Side-chain swaps in a minibinder against a SnoaL-like protein

The target is a SnoaL-like domain-containing protein from Sphingomonadaceae: MANATDPFAGTSFGPQGKRPTTIEERVRLIEDHQDIARLMSLYAHYNDGGWEGQGPSHMGPSADLFVEEGVWDDCGTIGKAEGREKIRALFNTLRATPYVSHNVMNPLIDVDGDVARGHWHLIALSKWPNGRPVEDNDGHWSLAIYKVEFRRTSEGWRFTNMTINRGREMPQRGYNAPPQWSV

The starting binder has 71 residues: SDEGELTDEEYEEYKELLKAIVDFMEENKKDPGTNELLKEAKAVYEKMKRGEKEGVGAQVRDIREILAMMV

Structure prediction before any mutation:
Amino acid sequence: MANATDPFAGTSFGPQGKRPTTIEERVRLIEDHQDIARLMSLYAHYNDGGWEGQGPSHMGPSADLFVEEGVWDDCGTIGKAEGREKIRALFNTLRATPYVSHNVMNPLIDVDGDVARGHWHLIALSKWPNGRPVEDNDGHWSLAIYKVEFRRTSEGWRFTNMTINRGREMPQRGYNAPPQWSV
Amino acid sequence: SDEGELTDEEYEEYKELLKAIVDFMEENKKDPGTNELLKEAKAVYEKMKRGEKEGVGAQVRDIREILAMMV
Repeated sequence: MANATDPFAGTSFGPQGKRPTTIEERVRLIEDHQDIARLMSLYAHYNDGGWEGQGPSHMGPSADLFVEEGVWDDCGTIGKAEGREKIRALFNTLRATPYVSHNVMNPLIDVDGDVARGHWHLIALSKWPNGRPVEDNDGHWSLAIYKVEFRRTSEGWRFTNMTINRGREMPQRGYNAPPQWSV
Repeated sequence: SDEGELTDEEYEEYKELLKAIVDFMEENKKDPGTNELLKEAKAVYEKMKRGEKEGVGAQVRDIREILAMMV
């Protein structure tokens, strides 16, 4: 047993993954990790405008990645939506344009039977048409952490809780500037 | 359309969407006076309540895109 203090405060992940004893259990665990990672990637793709110029997205389908009682919580920046239909209502108001990208990376995933949790870093990029934030820059970087909880359902893995801890917002001067480098 | 003036139907739709965004963010505010995005959304919504149409479509699209990046 670990000590009473969690050595990974803010995360629940250790350096050693689970190692089931049977081949069948090991294969299932690998598939679970892959399916959970796929679910997180789908969330990012559903909320993107796409580098290939797909055009504006309608982000409401992201709600289908949650269970009915699922929670989306960005810890006070936009707000908290409790329930899949409230998540859908919020996301239906949003529209990513081309070149908005959510780059989810550095996954830590812990599967425990029919529940799981994950931790991702986010680097999101966008074009700011009016130089937002206040420094009149043409682009924006948003750095955050996704802390996500999952449940296996009859239709596959789904989010039960997504918490977004924002780290830093950074203006990107010259995002739309001609190709020239500042020294 | 995304590039042109809003039709009357689009205008009313955008006004309702923007109201929903403002209401949602205000319900969950920590300090609305320091939330620049909320302040901008409210300013655009006030323009729409007055029936102003110039540039409003672009402003609503910008607000939706910024929020979309942050989810």

In the starting model, the binder's first helix lies against target residues I78 to A81, L90 and T93. Its third helix runs past target W128 and H102, placing the terminal V71 among the target's Y43, W72, F91 and Y146. All structures and binding effects described here are computed, not measured. Each variant makes one or two swaps in the incumbent, the best binder so far, and is judged against it.

1. Predicted affinity for K to T at position 30 with V to Y at position 71 is severely compromised. In the incumbent, K30 only grazes target C75 and G76, whereas V71 nestles against target N47, W72, F91 and L94. The variant has no reliable binding pose. Tyrosine may overfill the valine's pocket, although the two swaps cannot be separated.

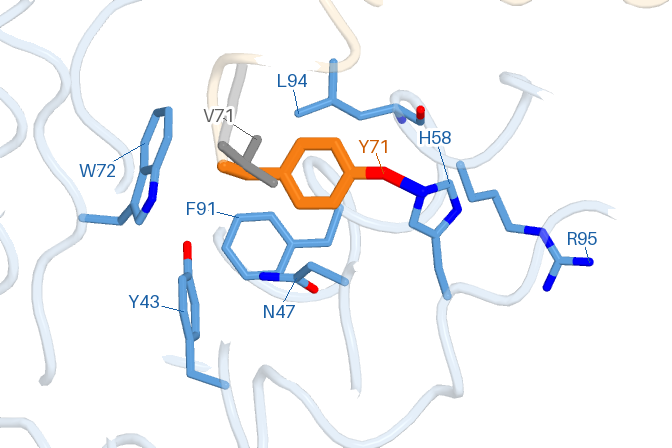
V to Y at position 71, with the old side chain gray, the new one orange, and target residues including Y43, W72 and F91 blue. The close-ups each come from a single predicted structure, whose polar contacts are dashed; a bond that most other predictions lack is treated as absent in the text.

2. Computationally, the binder carrying M to L at position 69 binds less well than the incumbent. Both residues, near the end of helix 3, hydrogen-bond through their backbone to target H102 and touch S126, H140 and S142. Leucine gains target A124 and L125 but loses W128. Methionine's longer, flexible chain may follow this strand surface better than a branched one.

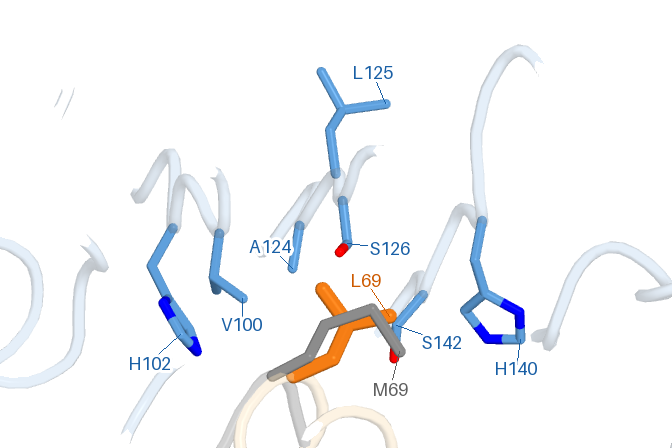
M to L at position 69, beside target H102, S126, H140 and S142.

3. Against the target, F to L at position 24 is predicted to make a far worse binder. From helix 1, F24 covers target I78 to A81 and L90. With leucine, the binder cannot be placed with confidence, suggesting that a smaller aliphatic group cannot replace the broad, flat ring.

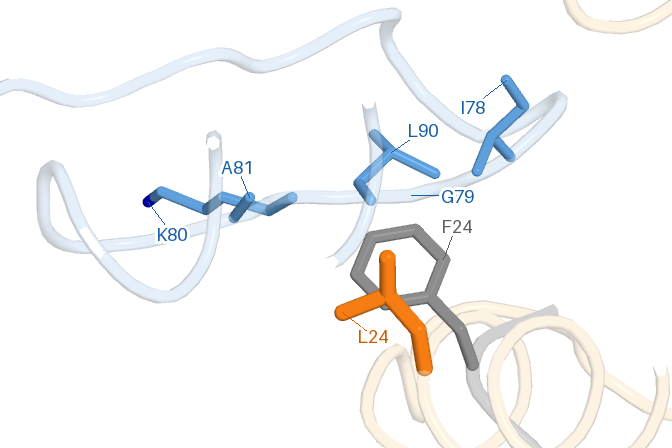
F to L at position 24, beside target I78 to A81 and L90.

4. With M to L at position 70, the binder is likely on par with the incumbent. Either residue in this helix 3 position rests against target R166 and hydrogen-bonds to it through the backbone, which may explain the tolerance. Binder K29 also gains a hydrogen bond to the backbone of target G76, but the swap is not kept.

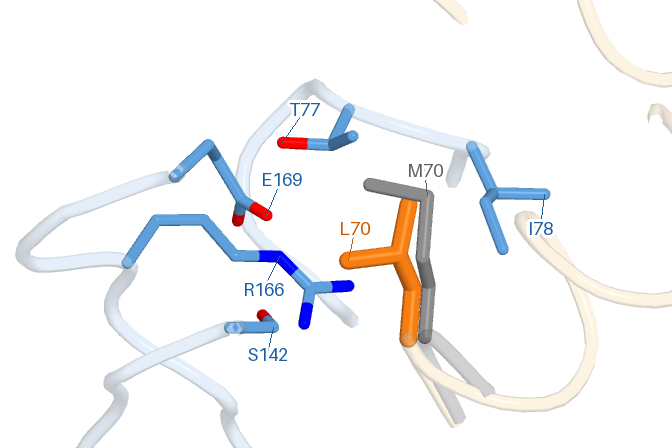
M to L at position 70, near target T77, R166 and E169.

5. Predicted affinity for F to Y at position 24 falls sharply. Tyrosine retains the ring that lies on target I78 to A81 and L90, yet no dependable pose emerges. Its added hydroxyl may lack room or a polar partner. Together with the leucine result, this suggests a patch selective for both shape and nonpolar character.

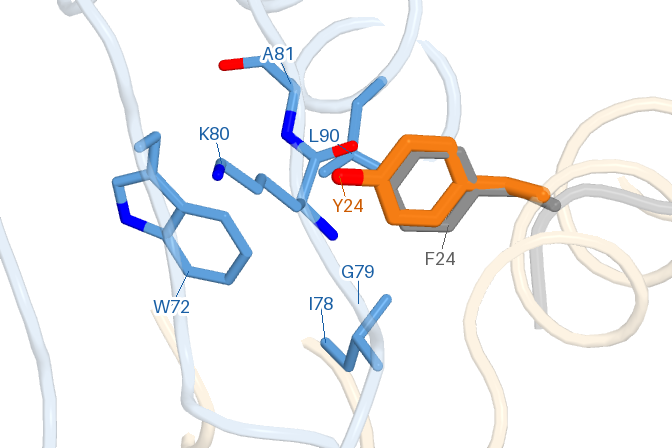
F to Y at position 24, near target W72, I78, A81 and L90.

6. Computationally, the binder carrying M to Q at position 25 and I to D at position 66 binds far less well than the incumbent. M25 in helix 1 originally touches target I78, and I66 in helix 3 touches target W128. The variant's placement is uncertain. Both swaps put polar groups at hydrophobic contacts, so either could be responsible.

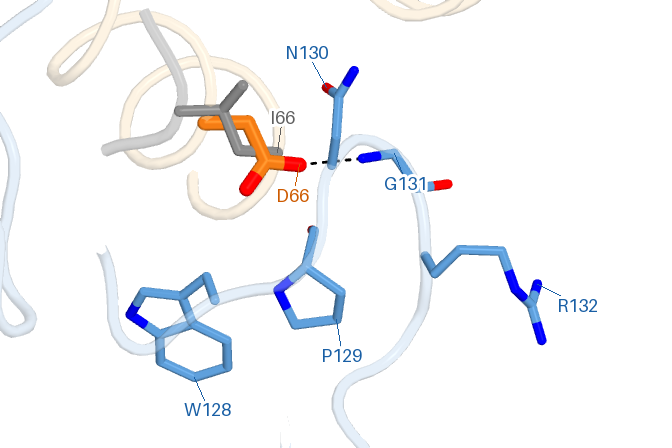
I to D at position 66, near target W128, P129 and R132.

7. Against the target, M to V at position 25 with L to M at position 67 makes for a much poorer predicted binder. Both original residues lean on target I78, and L67 also reaches target L94. The variant yields no trustworthy pose. Since both replacements are hydrophobic, shape probably matters at one or both positions.

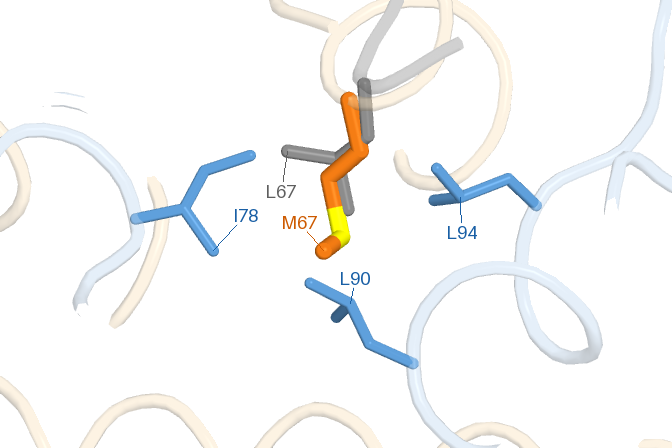
L to M at position 67, near target I78, L90 and L94.

8. With L to V at position 67, the binder is likely poorer than the incumbent. Valine still meets target I78 and L94, and binder N28 and K29 gain hydrogen bonds to the target backbone. These contacts do not explain the decline; valine may fill the space less well or weaken helix 3.

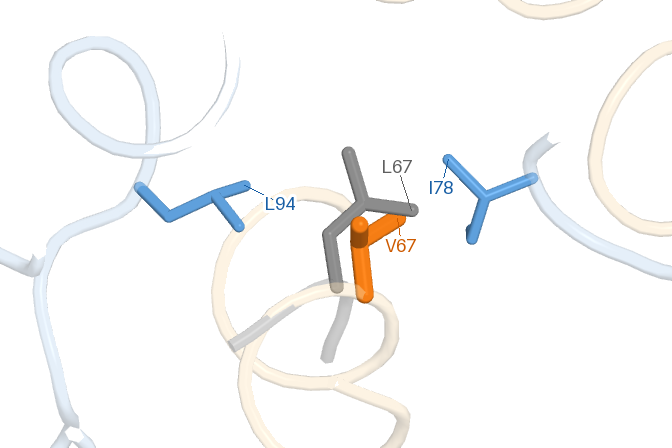
L to V at position 67, beside target I78 and L94.

9. Predicted affinity for E to G at position 65 is greatly improved. The glutamate in helix 3 presses against target T97, whereas glycine only brushes T97 and S126, and the pose shifts. Binder L17 gains target R95, A20 gains target T93, and K29 hydrogen-bonds to the backbone of target G76, while contacts with target G79, K80 and L94 are lost. Removing the side chain plausibly lets the binder settle more comfortably. This variant becomes the incumbent.

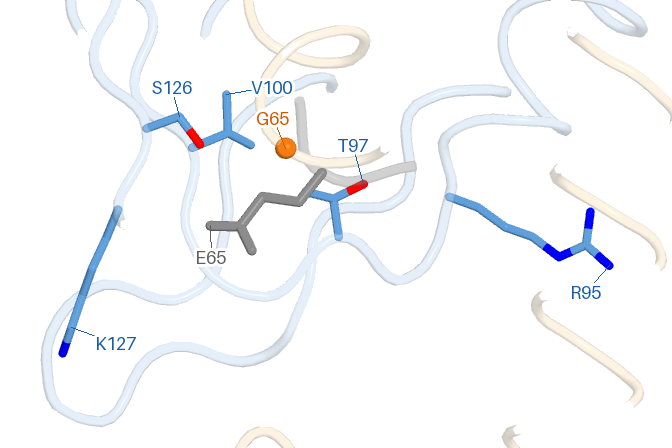
E to G at position 65, near target T97, V100 and S126.

10. Computationally, the binder carrying L to I at position 17 and A to Y at position 20 binds comparably to the incumbent. Both sit in helix 1. Isoleucine keeps target T93 but loses R95, while tyrosine extends alanine's contact with T93 to target A89 and L90. Gains and losses may cancel, and neither swap is retained.

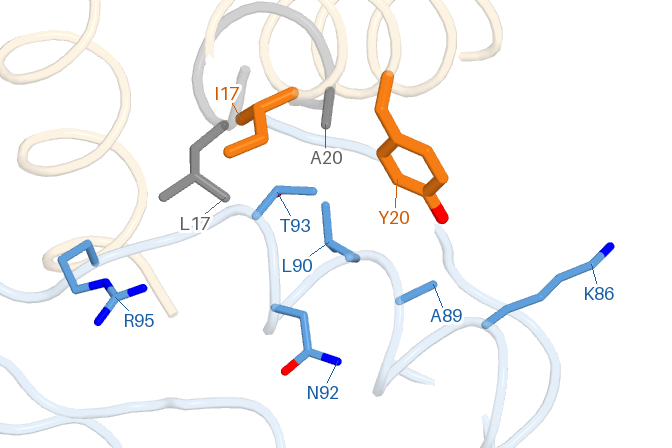
L to I at position 17 and A to Y at position 20, near target A89, L90, T93 and R95.

11. Against the target, L to Y at position 17 is expected to make a far worse binder. Leucine rests on target T93 and R95, but tyrosine scarcely reaches T93. Despite new contacts elsewhere, binder A20 loses target T93 and F24 loses target G79 and A81, suggesting that the bulky ring unseats helix 1.

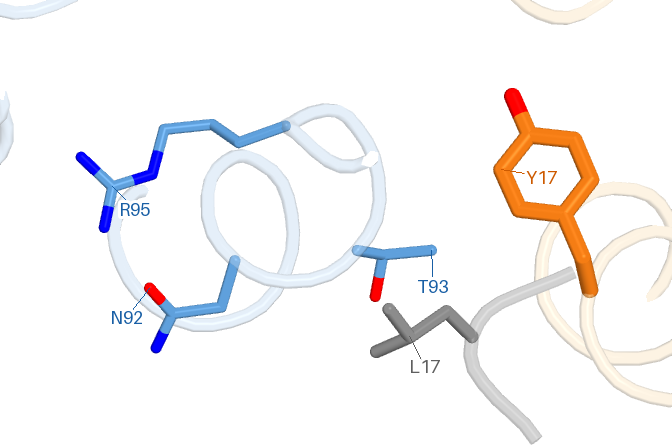
L to Y at position 17, near target N92, T93 and R95.

12. With E to P at position 3 and D to R at position 62, the binder is likely better than the incumbent. Near the N terminus, proline skims target P129, where glutamate has no steady contact. In helix 3, arginine lies against target W128, as aspartate does. A cation generally suits an aromatic face better, but neither swap is tested alone. Both carry forward.

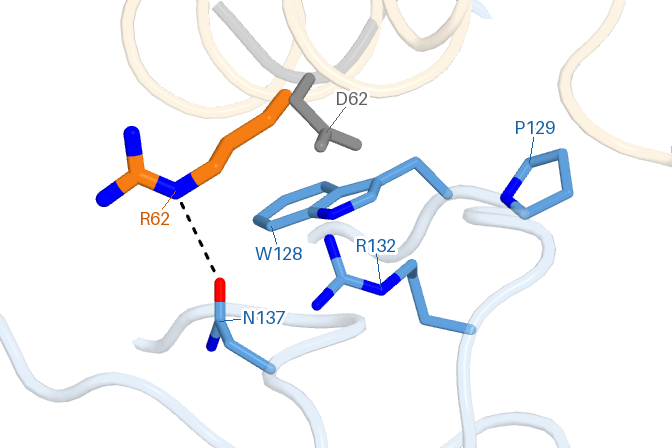
D to R at position 62, near target W128, P129 and R132.

13. Predicted affinity for L to M at position 17 is compromised. Methionine preserves the contacts with target T93 and R95. However, binder Y14 and R64 lose hydrogen bonds to the backbone of target A96 and T93, respectively, although G65 gains one to target S126. Leucine's shape may hold these neighbors in better register.

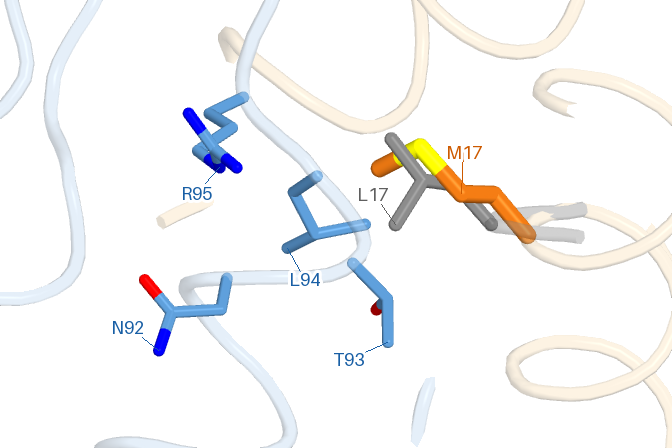
L to M at position 17, beside target N92 to R95.

14. Computationally, the binder carrying M to Y at position 69 and V to F at position 71 binds much less favorably than the incumbent. Tyrosine gains hydrogen bonds to target H140 and E169 but loses L125 and S126. Phenylalanine keeps target W72 and F91 while trading N47 and M59 for I78, L90 and L94. The backbone hydrogen bonds survive, so the contacts offer no clear explanation; one or both rings may crowd the pocket.

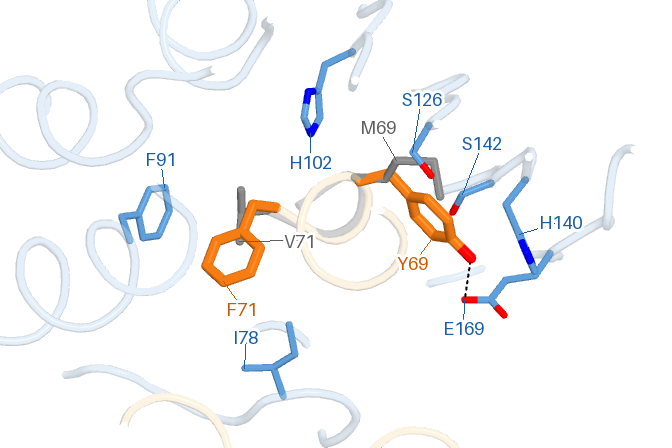
M to Y at position 69 and V to F at position 71, among target F91, H102, H140 and E169.

15. Against the target, A to L at position 58 leaves predicted binding essentially unchanged. This helix 3 alanine lightly touches target W128 and P129, and leucine is similarly distant from P129 to G131. Extra hydrophobic surface probably earns little when it stays unburied. The incumbent stands.

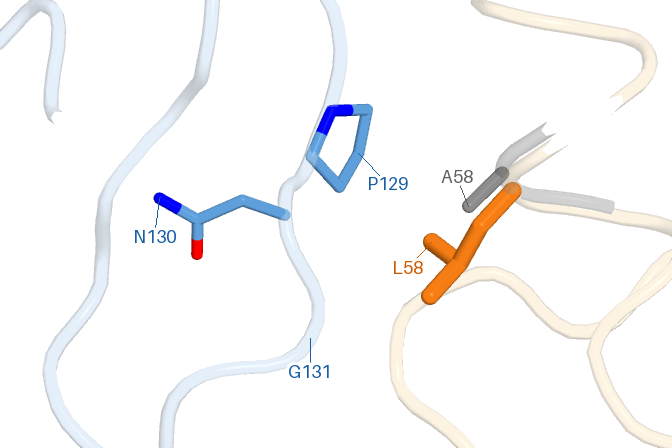
A to L at position 58, near target P129, N130 and G131.

16. With L to Q at position 17 and N to S at position 28, the binder is likely poorer than the incumbent. Serine keeps asparagine's contact with target G79, but glutamine only grazes target T93 and R95, and binder Y14 loses its hydrogen bond to target A96. Looser packing at position 17 is a plausible cause, though it is not isolated here.

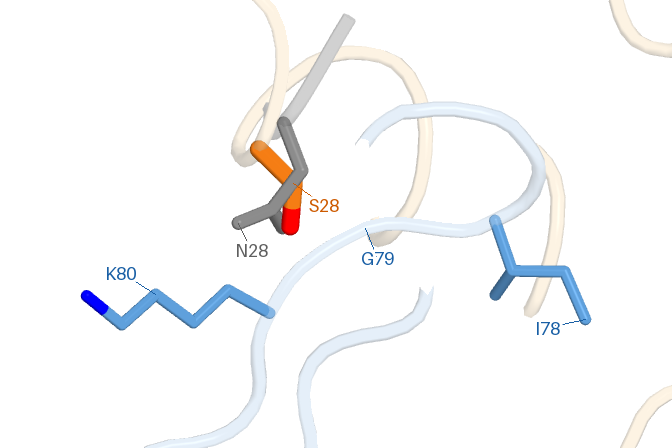
N to S at position 28, beside target I78, G79 and K80.

17. Against the target, K to A at position 29 makes for a better predicted binder. This loop lysine has no steady partner in the incumbent, and alanine merely skims target G76 to G79. The gains appear nearby: binder K30 forms a backbone-to-backbone hydrogen bond with target G76, and target K86 now touches binder F24 and hydrogen-bonds to N28. A smaller residue may let the loop sit closer. The swap is kept.

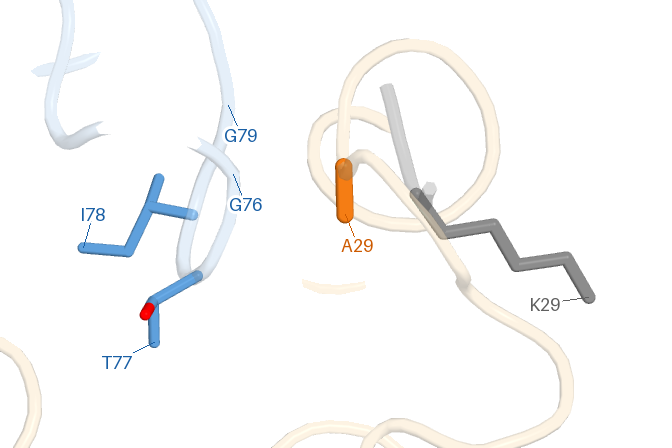
K to A at position 29, beside target G76 to G79.

18. Predicted affinity for L to D at position 17 is severely reduced. Aspartate still touches target T93 and replaces leucine's packing against R95 with a salt bridge. Meanwhile, binder R64 comes close to that like-charged arginine, Y14 loses its bond to target A96, and F24 and N28 lose target K86. The ion pair apparently cannot repay the lost nonpolar fit.

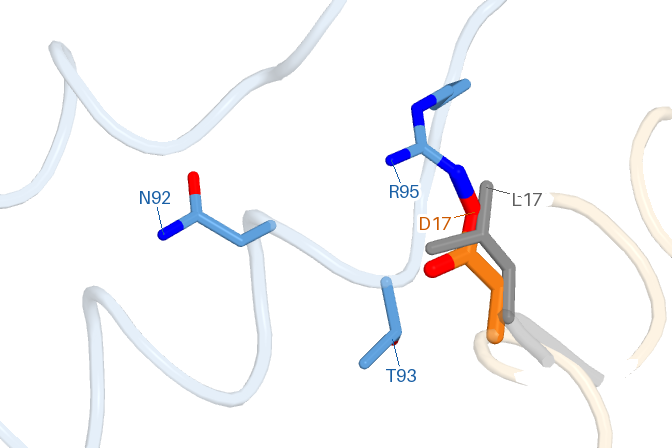
L to D at position 17, near target N92, T93 and R95.

The best design overall is variant 17, predicted to bind far better than the start, with a confidently modelled interface. It combines E to P at position 3, K to A at position 29, D to R at position 62 and E to G at position 65.

Its sequence is: SDPGELTDEEYEEYKELLKAIVDFMEENAKDPGTNELLKEAKAVYEKMKRGEKEGVGAQVRRIRGILAMMV

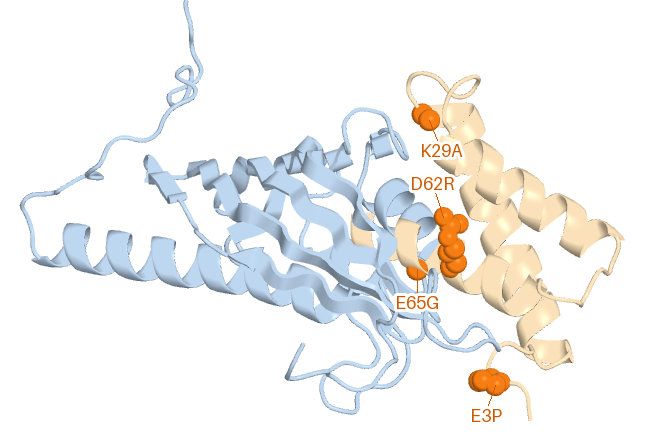
The final complex, with the target pale blue, the binder pale orange, and side chains that differ from the start as orange spheres.

For this target, the predictions favor a binder whose C terminus reaches into the pocket, with the backbone of residues 68 to 71 hydrogen-bonded to target H102, R166, Y43 and Y146. Methionine is preferred to leucine at position 69, while position 70 accepts either. Compact valine remains the choice at 71, and aromatic rings at 69 and 71 look risky, though they are tested only in paired swaps.

Along the helices, the predictions favor phenylalanine over leucine or tyrosine at position 24, and leucine over valine at 67, both against target I78. Position 17 is best served by leucine against target T93 and R95; isoleucine may be tolerated, but methionine, aromatic and polar replacements fare worse. Less directly, paired swaps support keeping M25 and I66 and placing arginine at 62 beside target W128. At positions 65 and 29, the predictions favor glycine and alanine, respectively, over long charged side chains, probably because small residues there let their neighbors engage the target.